The target is a DNA-binding transcriptional regulator of the MarR family, from Actinomycetes.

Target sequence: MGGGESRGSQLLPVLSQLVRFLRELEGPDNPSSVALSVLRLLDDDGPGRVTDLARLTRASQPGMTQLIGRLEKSGLVRRVPDPTDGRGVLVEVTQEGRELRARTYAHYAATLDQLFDRLSPEDGDAILRAVPALVRLAEAGQVGSGGEVGSQPEQLKTSP

Starting nanobody sequence: QVQLVESGGGMVQPGGSLRLSCAASGFKFSNSIMSWVRRAPGKGPEWVSVILENGTRTWYADSVEGRFTISRDNAKNTLYLQMNSLKPEDTALYYCARTLFSFFGLRIYWGQGTQVTVSS

Structure prediction before any mutation:
């Protein structure tokens, strides 16, 4: 646990260790975090363009094209015609891609559950009660806000 | 295409109640963390409440805790905000928000908002 001087100084060491722990689950035998993000986006939101996937994962367009090529070779995604654009191509996740993401997520969650098993029920529940606040904290870290309804990500305006 | 459409706003007297709804489409609603965010005139955004995918855990801003209740109906792809004991300072444009987490960060998708005005 960090020092007791400020909330940030109390949280930073703990969060850093948890991030390190999660990154260590990314071995050569597990999909990269970018790959998992792509598979999640496609499973949750449906087929998407490479340009949108790059933007949503903060990857370069060439890097995303290369990743999609590797995922396609592995049978985890496929390219399909864009029904709204006769020359366009969408990427969609395959059943194998959905299963791989689900297995990897379950593995990571089970690893965290093993850590929870070493806690008292009171401490475990305190952590889980905090999750919505941690979501809010992550959301507060977004820079700038504003925008309109749409099919695209947008941020709230910083002033009216 | 992700769409979020808020409704249920309007004018109400102090002490009154309103229930906001947000109809969602274009994504797996049951897999998404959802929020209500408000923007009062001349002010920046204020997150009002957050609800997790299964609805069992929530967060509320101190200013609304005890008065507002967030809920979701995953079968209907709808998010709700029950607002009781409304005060003039609750006057704002209320937005439904979907948060998508990834290892690289997060994205927030917004609706157009619904106006709530609390005045005597």
């Amino acid at each position: 646990m960090g020092g007791g001087e400020s909330r940030g100084s109390q949280l930073l060491p703990v969060l850093s260790q948890l991030v390190r722990f999660l990154r260590e689950l990314e071995g050569p035998d597990n999909p990269s975090s970018v790959a998992l993000s792509v598979l999640r986006l496609l499973d949750d939101d449906g087929p998407g363009r490479v340009t949108d996937l790059a933007r949503l994962t903060r990857a370069s367009q060439p890097g995303m094209t290369q990743l999609i090529g590797r995922l396609e070779k592995s049978g985890l995604v496929r390219r399909v015609p864009d029904p709204t654009d006769g020359r366009g191509v969408l990427v969609e996740v395959t059943q194998e891609g959905r299963e791989l993401r689900a297995r990897t997520y379950a593995h990571y969650a089970a690893t965290l559950d093993q850590l929870f098993d070493r806690l008292s029920p009171e401490d475990g529940d305190a952590i889980l009660r905090a999750v919505p606040a941690l979501v809010r904290l992550a959301e507060a870290g977004q820079v700038g806000s504003g925008g309109e309804v749409g099919s695209q990500p947008e941020q709230l305006k910083t002033s009216p | 295409q992700v769409q979020l459409v808020e409704s249920g706003g309007g004018m109400v007297q102090p002490g009154g109640s309103l229930r906001l709804s947000c109809a969602a489409s274009g994504f797996k609603f049951s897999n998404s963390i959802m929020s209500w965010v408000r923007r009062a005139p001349g002010k920046g955004p204020e997150w009002v409440s957050v609800i997790l995918e299964n609805g069992t855990r929530t967060w509320y801003a101190d200013s609304v805790e005890g008065r507002f209740t967030i809920s979701r109906d995953n079968a209907k792809n709808t998010l709700y905000l029950q607002m009781n004991s409304l005060k003039p300072e609750d006057t704002a444009l209320y937005y439904c928000a979907r948060t998508l987490f990834s290892f690289f960060g997060l994205r927030i998708y917004w609706g157009q908002g619904t106006q709530v005005t609390v005045s005597s």

All structures and binding effects described here are computed, and none has been measured.

In the first trial, R98K/F103H ranks far lower than the starting design, which remains the current lead. Both positions lie in the nanobody's CDR3, where R98 forms a salt bridge with target D45 and F103 rests against target S33. Lysine keeps the charge but has less reach, and histidine offers a smaller, more polar ring. The variant cannot be placed reliably on the target, and either change could be responsible.

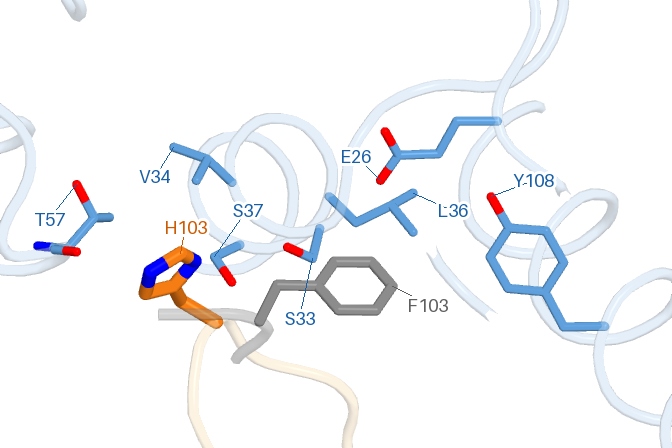
F103H is shown near target S33, L36 and Y108, with the old side chain in gray, the new one in orange and target residues in blue. Here and below, any dashes link polar atoms that lie close in one sampled model; the discussion ignores those that don't recur across predictions.

With R57T/L106S, predicted binding is much weaker. In the current lead, R57 of CDR2 pairs with target D125, hydrogen-bonds to the backbone of L128 and lies along L128, R129 and P132. L106 of CDR3 covers target A138, E139 and Q142. Two short polar side chains probably cannot fill these spaces, although the variant yields no dependable complex in which to check.

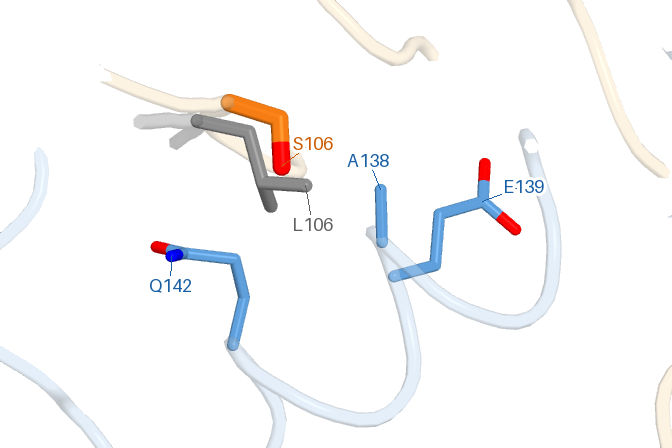
L106S is shown beside target A138, E139 and Q142.

The single change L106N ranks lower than the current lead. Asparagine retains the contact and backbone hydrogen bond with target Q142 but gives up A138 and E139, while framework W110 loses touch with target E154. Leucine seems better suited to this helical surface, where it can meet an alanine methyl group and the aliphatic part of a glutamate.

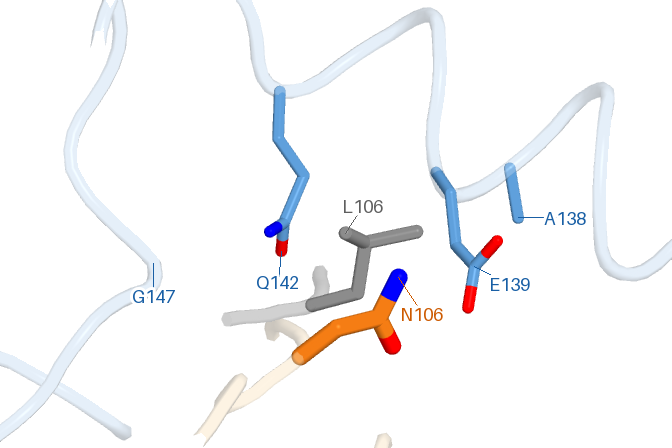
L106N is drawn with target A138, E139, Q142 and G147.

Y109L leaves the ranking essentially unchanged and is not carried forward. This CDR3 tyrosine only grazes target D45 and L56, and leucine makes no persistent contact. The nanobody also shifts, so that its R107 moves away from the like-charged target R55 and its W110 leaves target E154. These effects may offset each other, and the tyrosine itself appears to contribute little.

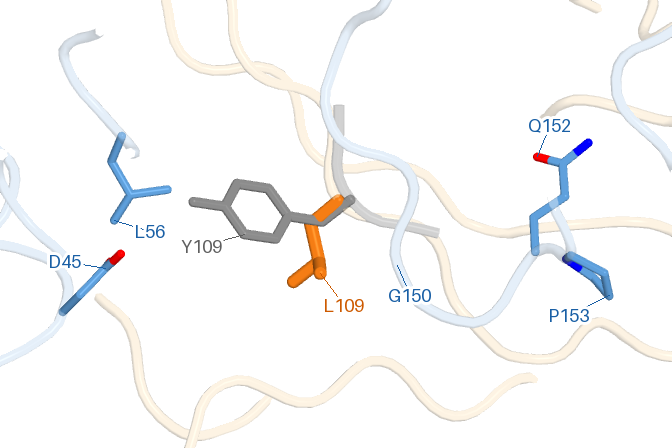
Y109L appears with target D45, L56, Q152 and P153.

Predicted binding weakens sharply with I108K. The CDR3 isoleucine sits against target E139 and Q142. A lysine might be expected to pair with the glutamate, but no well-defined binding arrangement emerges. The position may need compact nonpolar bulk, as a nearby opposite charge does not necessarily repay the cost of removing lysine from water.

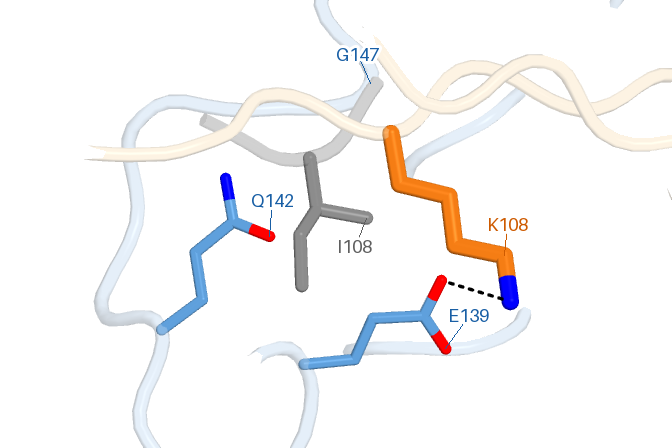
I108K is shown near target E139, Q142 and G147.

The adjacent CDR3 changes L100V/F101Y rank worse than the current lead. L100 ordinarily lies against target R40 and L41, while F101 touches target V135 and A138 and hydrogen-bonds through its backbone to R40. Valine shortens the first side chain, and tyrosine brings a hydroxyl toward a nonpolar patch. Either could be unfavorable, but the variant's placement is too uncertain to say which.

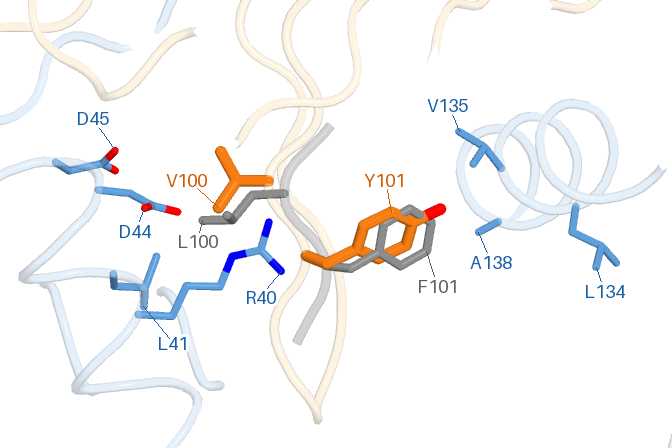
L100V/F101Y is drawn among target R40, L41, V135 and A138.

On its own, R57V in CDR2 ranks far worse, and the complex is no longer modelled with confidence. Valine can supply neither the salt bridge to target D125 nor the side-chain hydrogen bond to the L128 backbone, and it is probably too short to span L128, R129 and P132. Replacing this arginine is thus enough for a large penalty, which may also account for much of the R57T/L106S result.

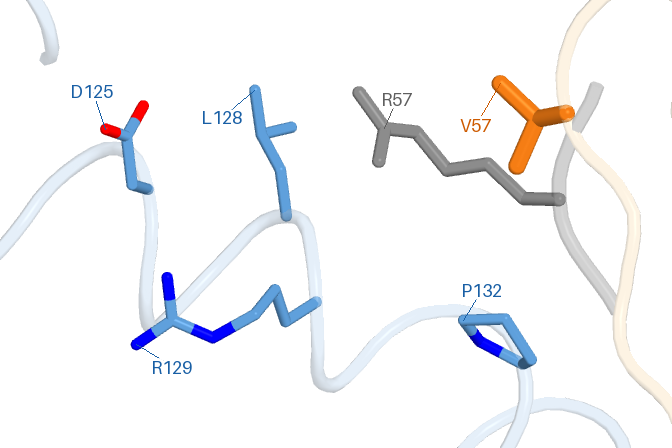
R57V is shown with target D125, L128, R129 and P132.

F101I ranks higher and becomes the current lead. The local contacts do not explain the gain: phenylalanine meets target V135 and A138 and makes a backbone hydrogen bond to R40, whereas isoleucine only brushes R40. Elsewhere, framework R39 gains contacts with target Q155 and L156, including a hydrogen bond to the Q155 backbone, and framework W110 leaves target E154. The smaller side chain may let the nanobody settle differently.

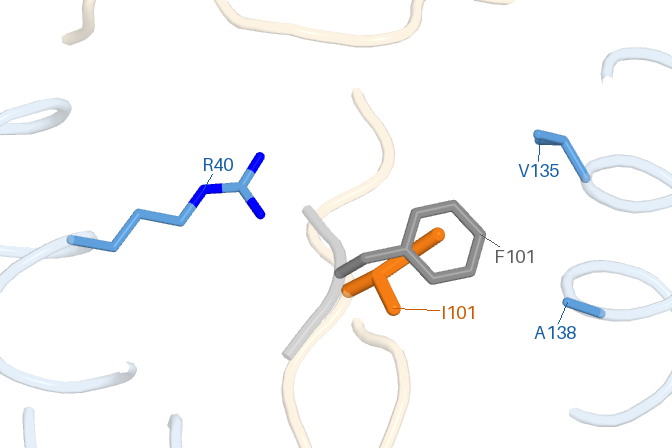
F101I appears beside target R40, V135 and A138.

Against this new lead, R57K/F103P ranks far lower and has no reliable bound position. Lysine preserves the positive charge in CDR2 but lacks the branched guanidinium group that probably lets arginine engage target D125 and the L128 backbone together. Proline removes the ring that touches target S33 and constrains the CDR3 backbone. The two effects cannot be separated here.

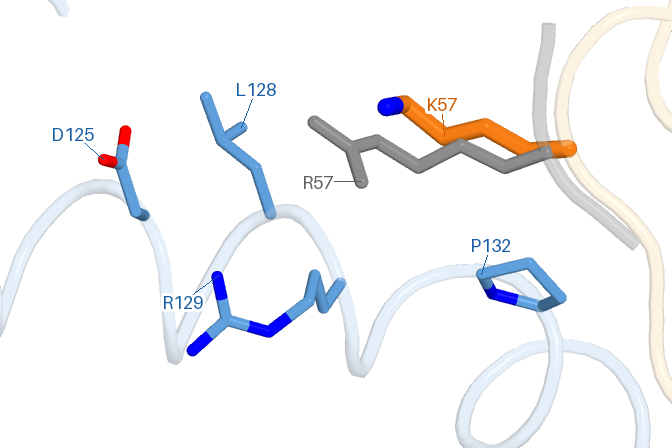
R57K is drawn with target D125, L128, R129 and P132.

Predicted binding is stronger with R107Y, which joins F101I in the current lead. The CDR3 arginine contacts target L56 and forms a salt bridge with E148, but it also sits close to the target's positively charged R55. Tyrosine keeps the L56 contact and adds a hydrogen bond to that residue's backbone. This bond and the relief of charge repulsion plausibly outweigh the lost salt bridge.

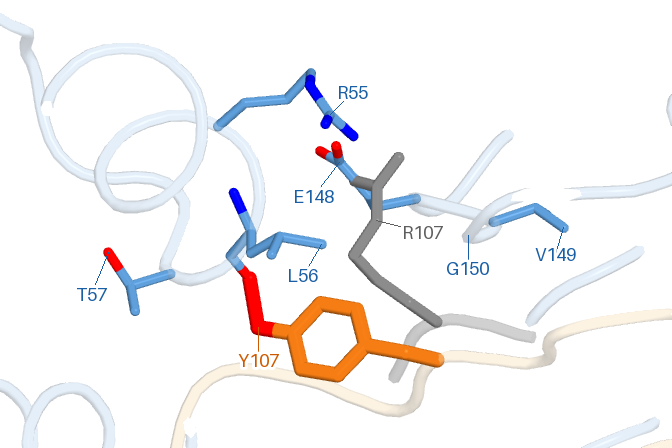
R107Y is shown near target R55, L56 and E148.

W59M, in CDR2, ranks far worse. Methionine touches the same target residues as tryptophan, P132, A133 and R136, and nanobody V50 even gains a contact with P132, so the pattern of contacts does not account for the loss. A broad, rigid indole may cover this surface more closely than a thin, flexible chain can.

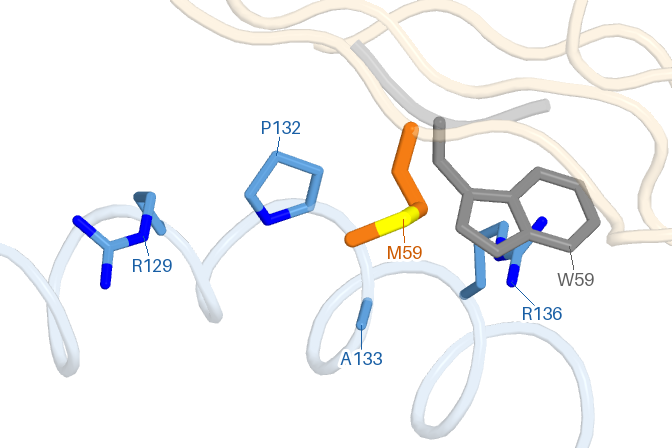
W59M appears with target R129, P132, A133 and R136.

The pair W59S/L106P gives much weaker predicted binding. Serine still touches target P132 and hydrogen-bonds to R136 but loses A133, and proline retains target A138 and Q142 but loses E139. The backbone of nanobody F104 gains a hydrogen bond to target R58, while K28 of CDR1 loses its packing against target D44. Reduced nonpolar coverage is a likely cause, consistent with the earlier single changes at both positions.

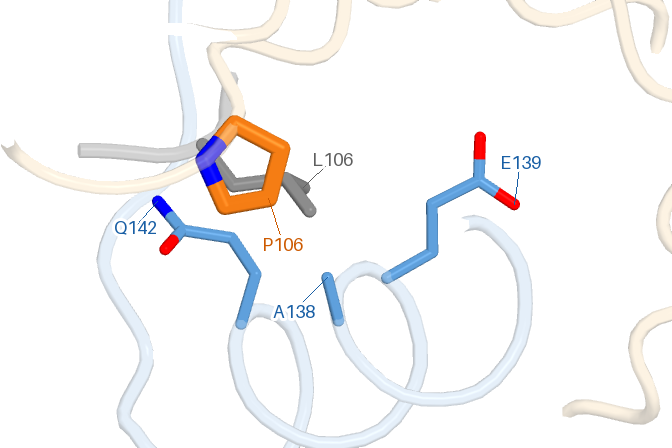
L106P is drawn beside target A138, E139 and Q142.

F104Y ranks about level with the current lead and is not retained. Phenylalanine at this CDR3 position contacts target S33 and V34, whereas tyrosine keeps only S33. The added hydroxyl finds no hydrogen-bonding partner on the target, so it appears to be tolerated without contributing.

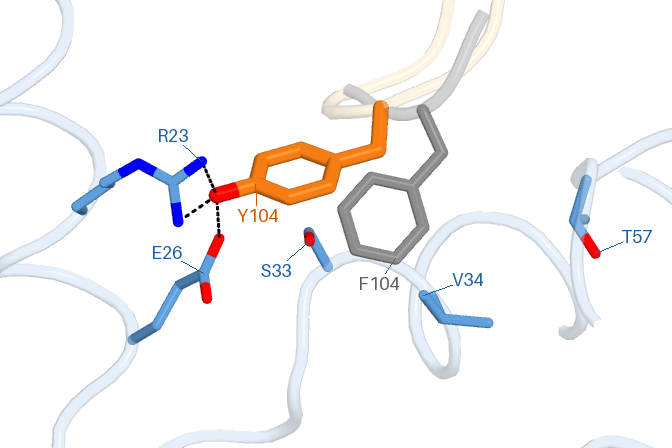
F104Y is shown with target S33, V34 and T57.

S102N/F104N ranks better, and both CDR3 changes pass into the current lead. N102 keeps the contact that serine makes with target S37 and adds a hydrogen bond to R40. N104 gives up target S33, retains V34, reaches T57 and hydrogen-bonds to S37. Amides can both donate and accept hydrogen bonds, which seems to suit this partly polar helix face, although neither change can be credited alone.

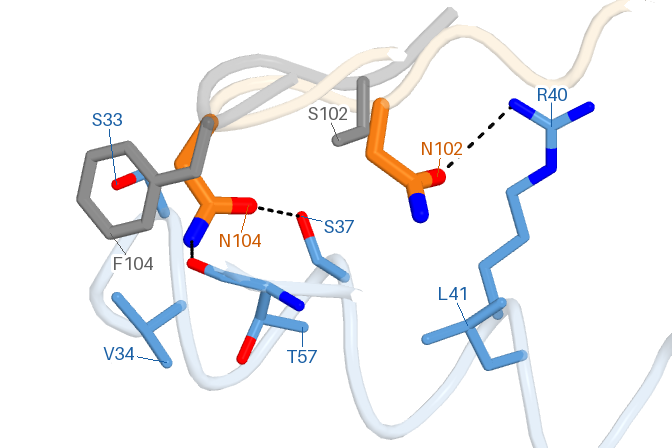
S102N/F104N is drawn among target S33, V34, S37, R40 and T57.

With G105K, the design ranks far lower and cannot be positioned confidently on the target. The CDR3 glycine makes only a glancing contact with target R58, so its value may lie in its small size or in the backbone angles it permits. Lysine would restrict those angles and bring both bulk and positive charge close to that arginine.

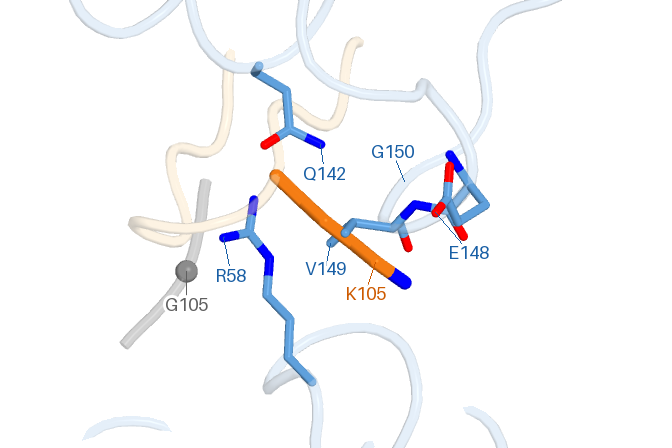
G105K is overlaid on the earlier design's pose, near target R58, Q142 and E148.

I33L, in CDR1, makes predicted binding much weaker. Both isomers touch target V135, but the surrounding contacts rearrange. Nanobody V50 moves from target R136 to V135, nanobody S35 gains a hydrogen bond to target E139, and framework W47 reaches target V143. Meanwhile, nanobody N31 loses its packing with target D44, and N102 its hydrogen bond to target R40. The branching of isoleucine may therefore help to seat the neighboring loops.

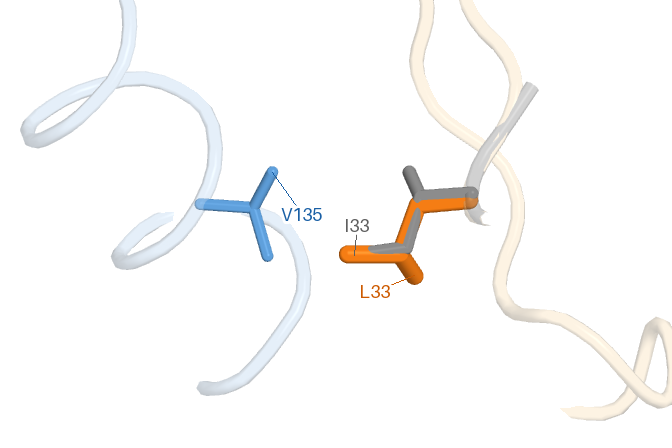
I33L is shown beside target V135.

At the same position, I33P ranks far worse than the current lead. No trustworthy complex is obtained, so the fate of the contact with target V135 is unknown. Proline lacks a backbone amide hydrogen and may distort the end of CDR1. Together with the leucine result, this suggests that the site depends on the particular shape of isoleucine as well as on its nonpolar character.

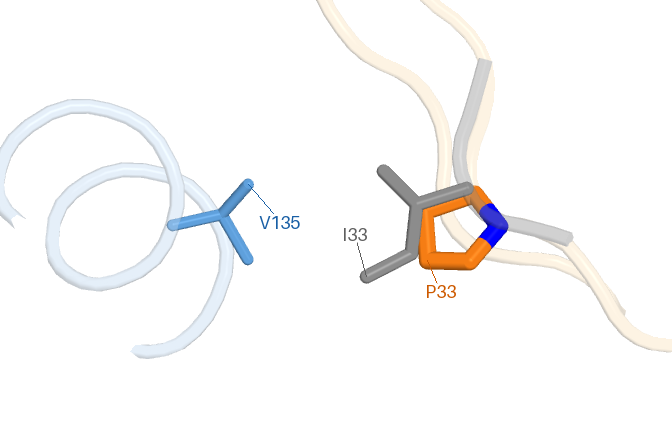
I33P is overlaid on the earlier design's pose, next to target V135.

L52P/Y107N ranks far lower. L52 of CDR2 rests on target V131 and P132, whereas proline holds no lasting contact. In CDR3, Y107 hydrogen-bonds to target R55 and lies against L56; asparagine instead bonds to the target's L56 backbone and R58 and touches V149. Nanobody N31 and W59 also lose their packing against target D44 and A133, respectively, and N102 loses its bond to target R40. The new polar contacts apparently fail to compensate, though neither change is tested alone.

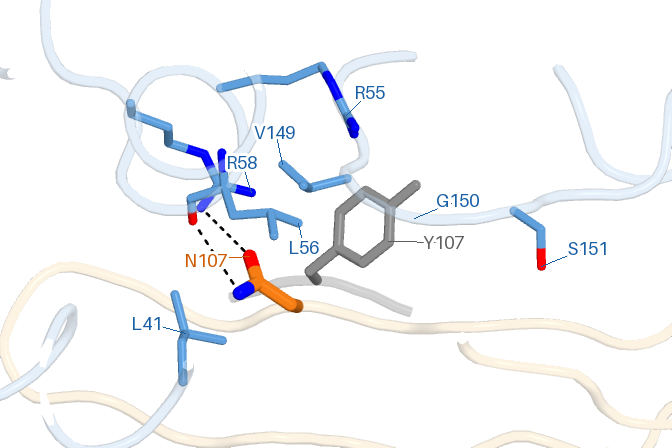
Y107N appears with target R55, L56, R58 and V149.

The best design overall carries F101I/S102N/F104N/R107Y, all in CDR3. It ranks far higher than the starting nanobody, and its interface is predicted with confidence.

Final sequence: QVQLVESGGGMVQPGGSLRLSCAASGFKFSNSIMSWVRRAPGKGPEWVSVILENGTRTWYADSVEGRFTISRDNAKNTLYLQMNSLKPEDTALYYCARTLINFNGLYIYWGQGTQVTVSS

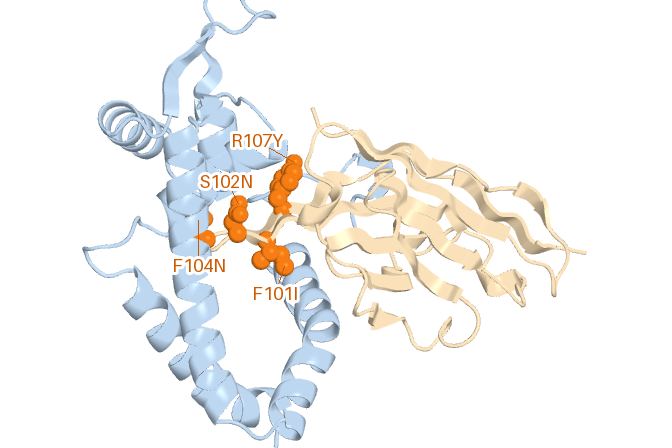
The whole final complex is shown with the target in pale blue, the nanobody in pale orange and the side chains that differ from the start as orange spheres.

Along the target's helical stretch from D125 to Q142, the predictions favor an arginine at nanobody position 57, reaching target D125 and the L128 backbone, alongside closely fitted nonpolar side chains. Nanobody W59 covers target P132, A133 and R136, I33 meets target V135, and L106 and I108 lie against target E139. Single changes support each of these five positions, whereas the case for nanobody L52 rests on its contacts and a paired change.

On the target's surface around S37, R40 and L56, the predictions favor neutral hydrogen-bonding groups in CDR3: asparagines at 102 and 104, taken together, and tyrosine in place of arginine at 107, beside target R55. Isoleucine is preferred to phenylalanine at 101, where the final design has a backbone hydrogen bond to target R40. That design also keeps nanobody K28 and R98 paired with target D43 and D45, and retains the nonpolar L100 and F103, although none of these is varied alone.

The changes tried singly at nanobody 109 and 104, to leucine and tyrosine respectively, are tolerated without gain. The predictions argue against shortening nanobody R57, replacing the ring of W59, making L106 polar, placing lysine at 105 or 108, or altering the shape of I33, even to its isomer.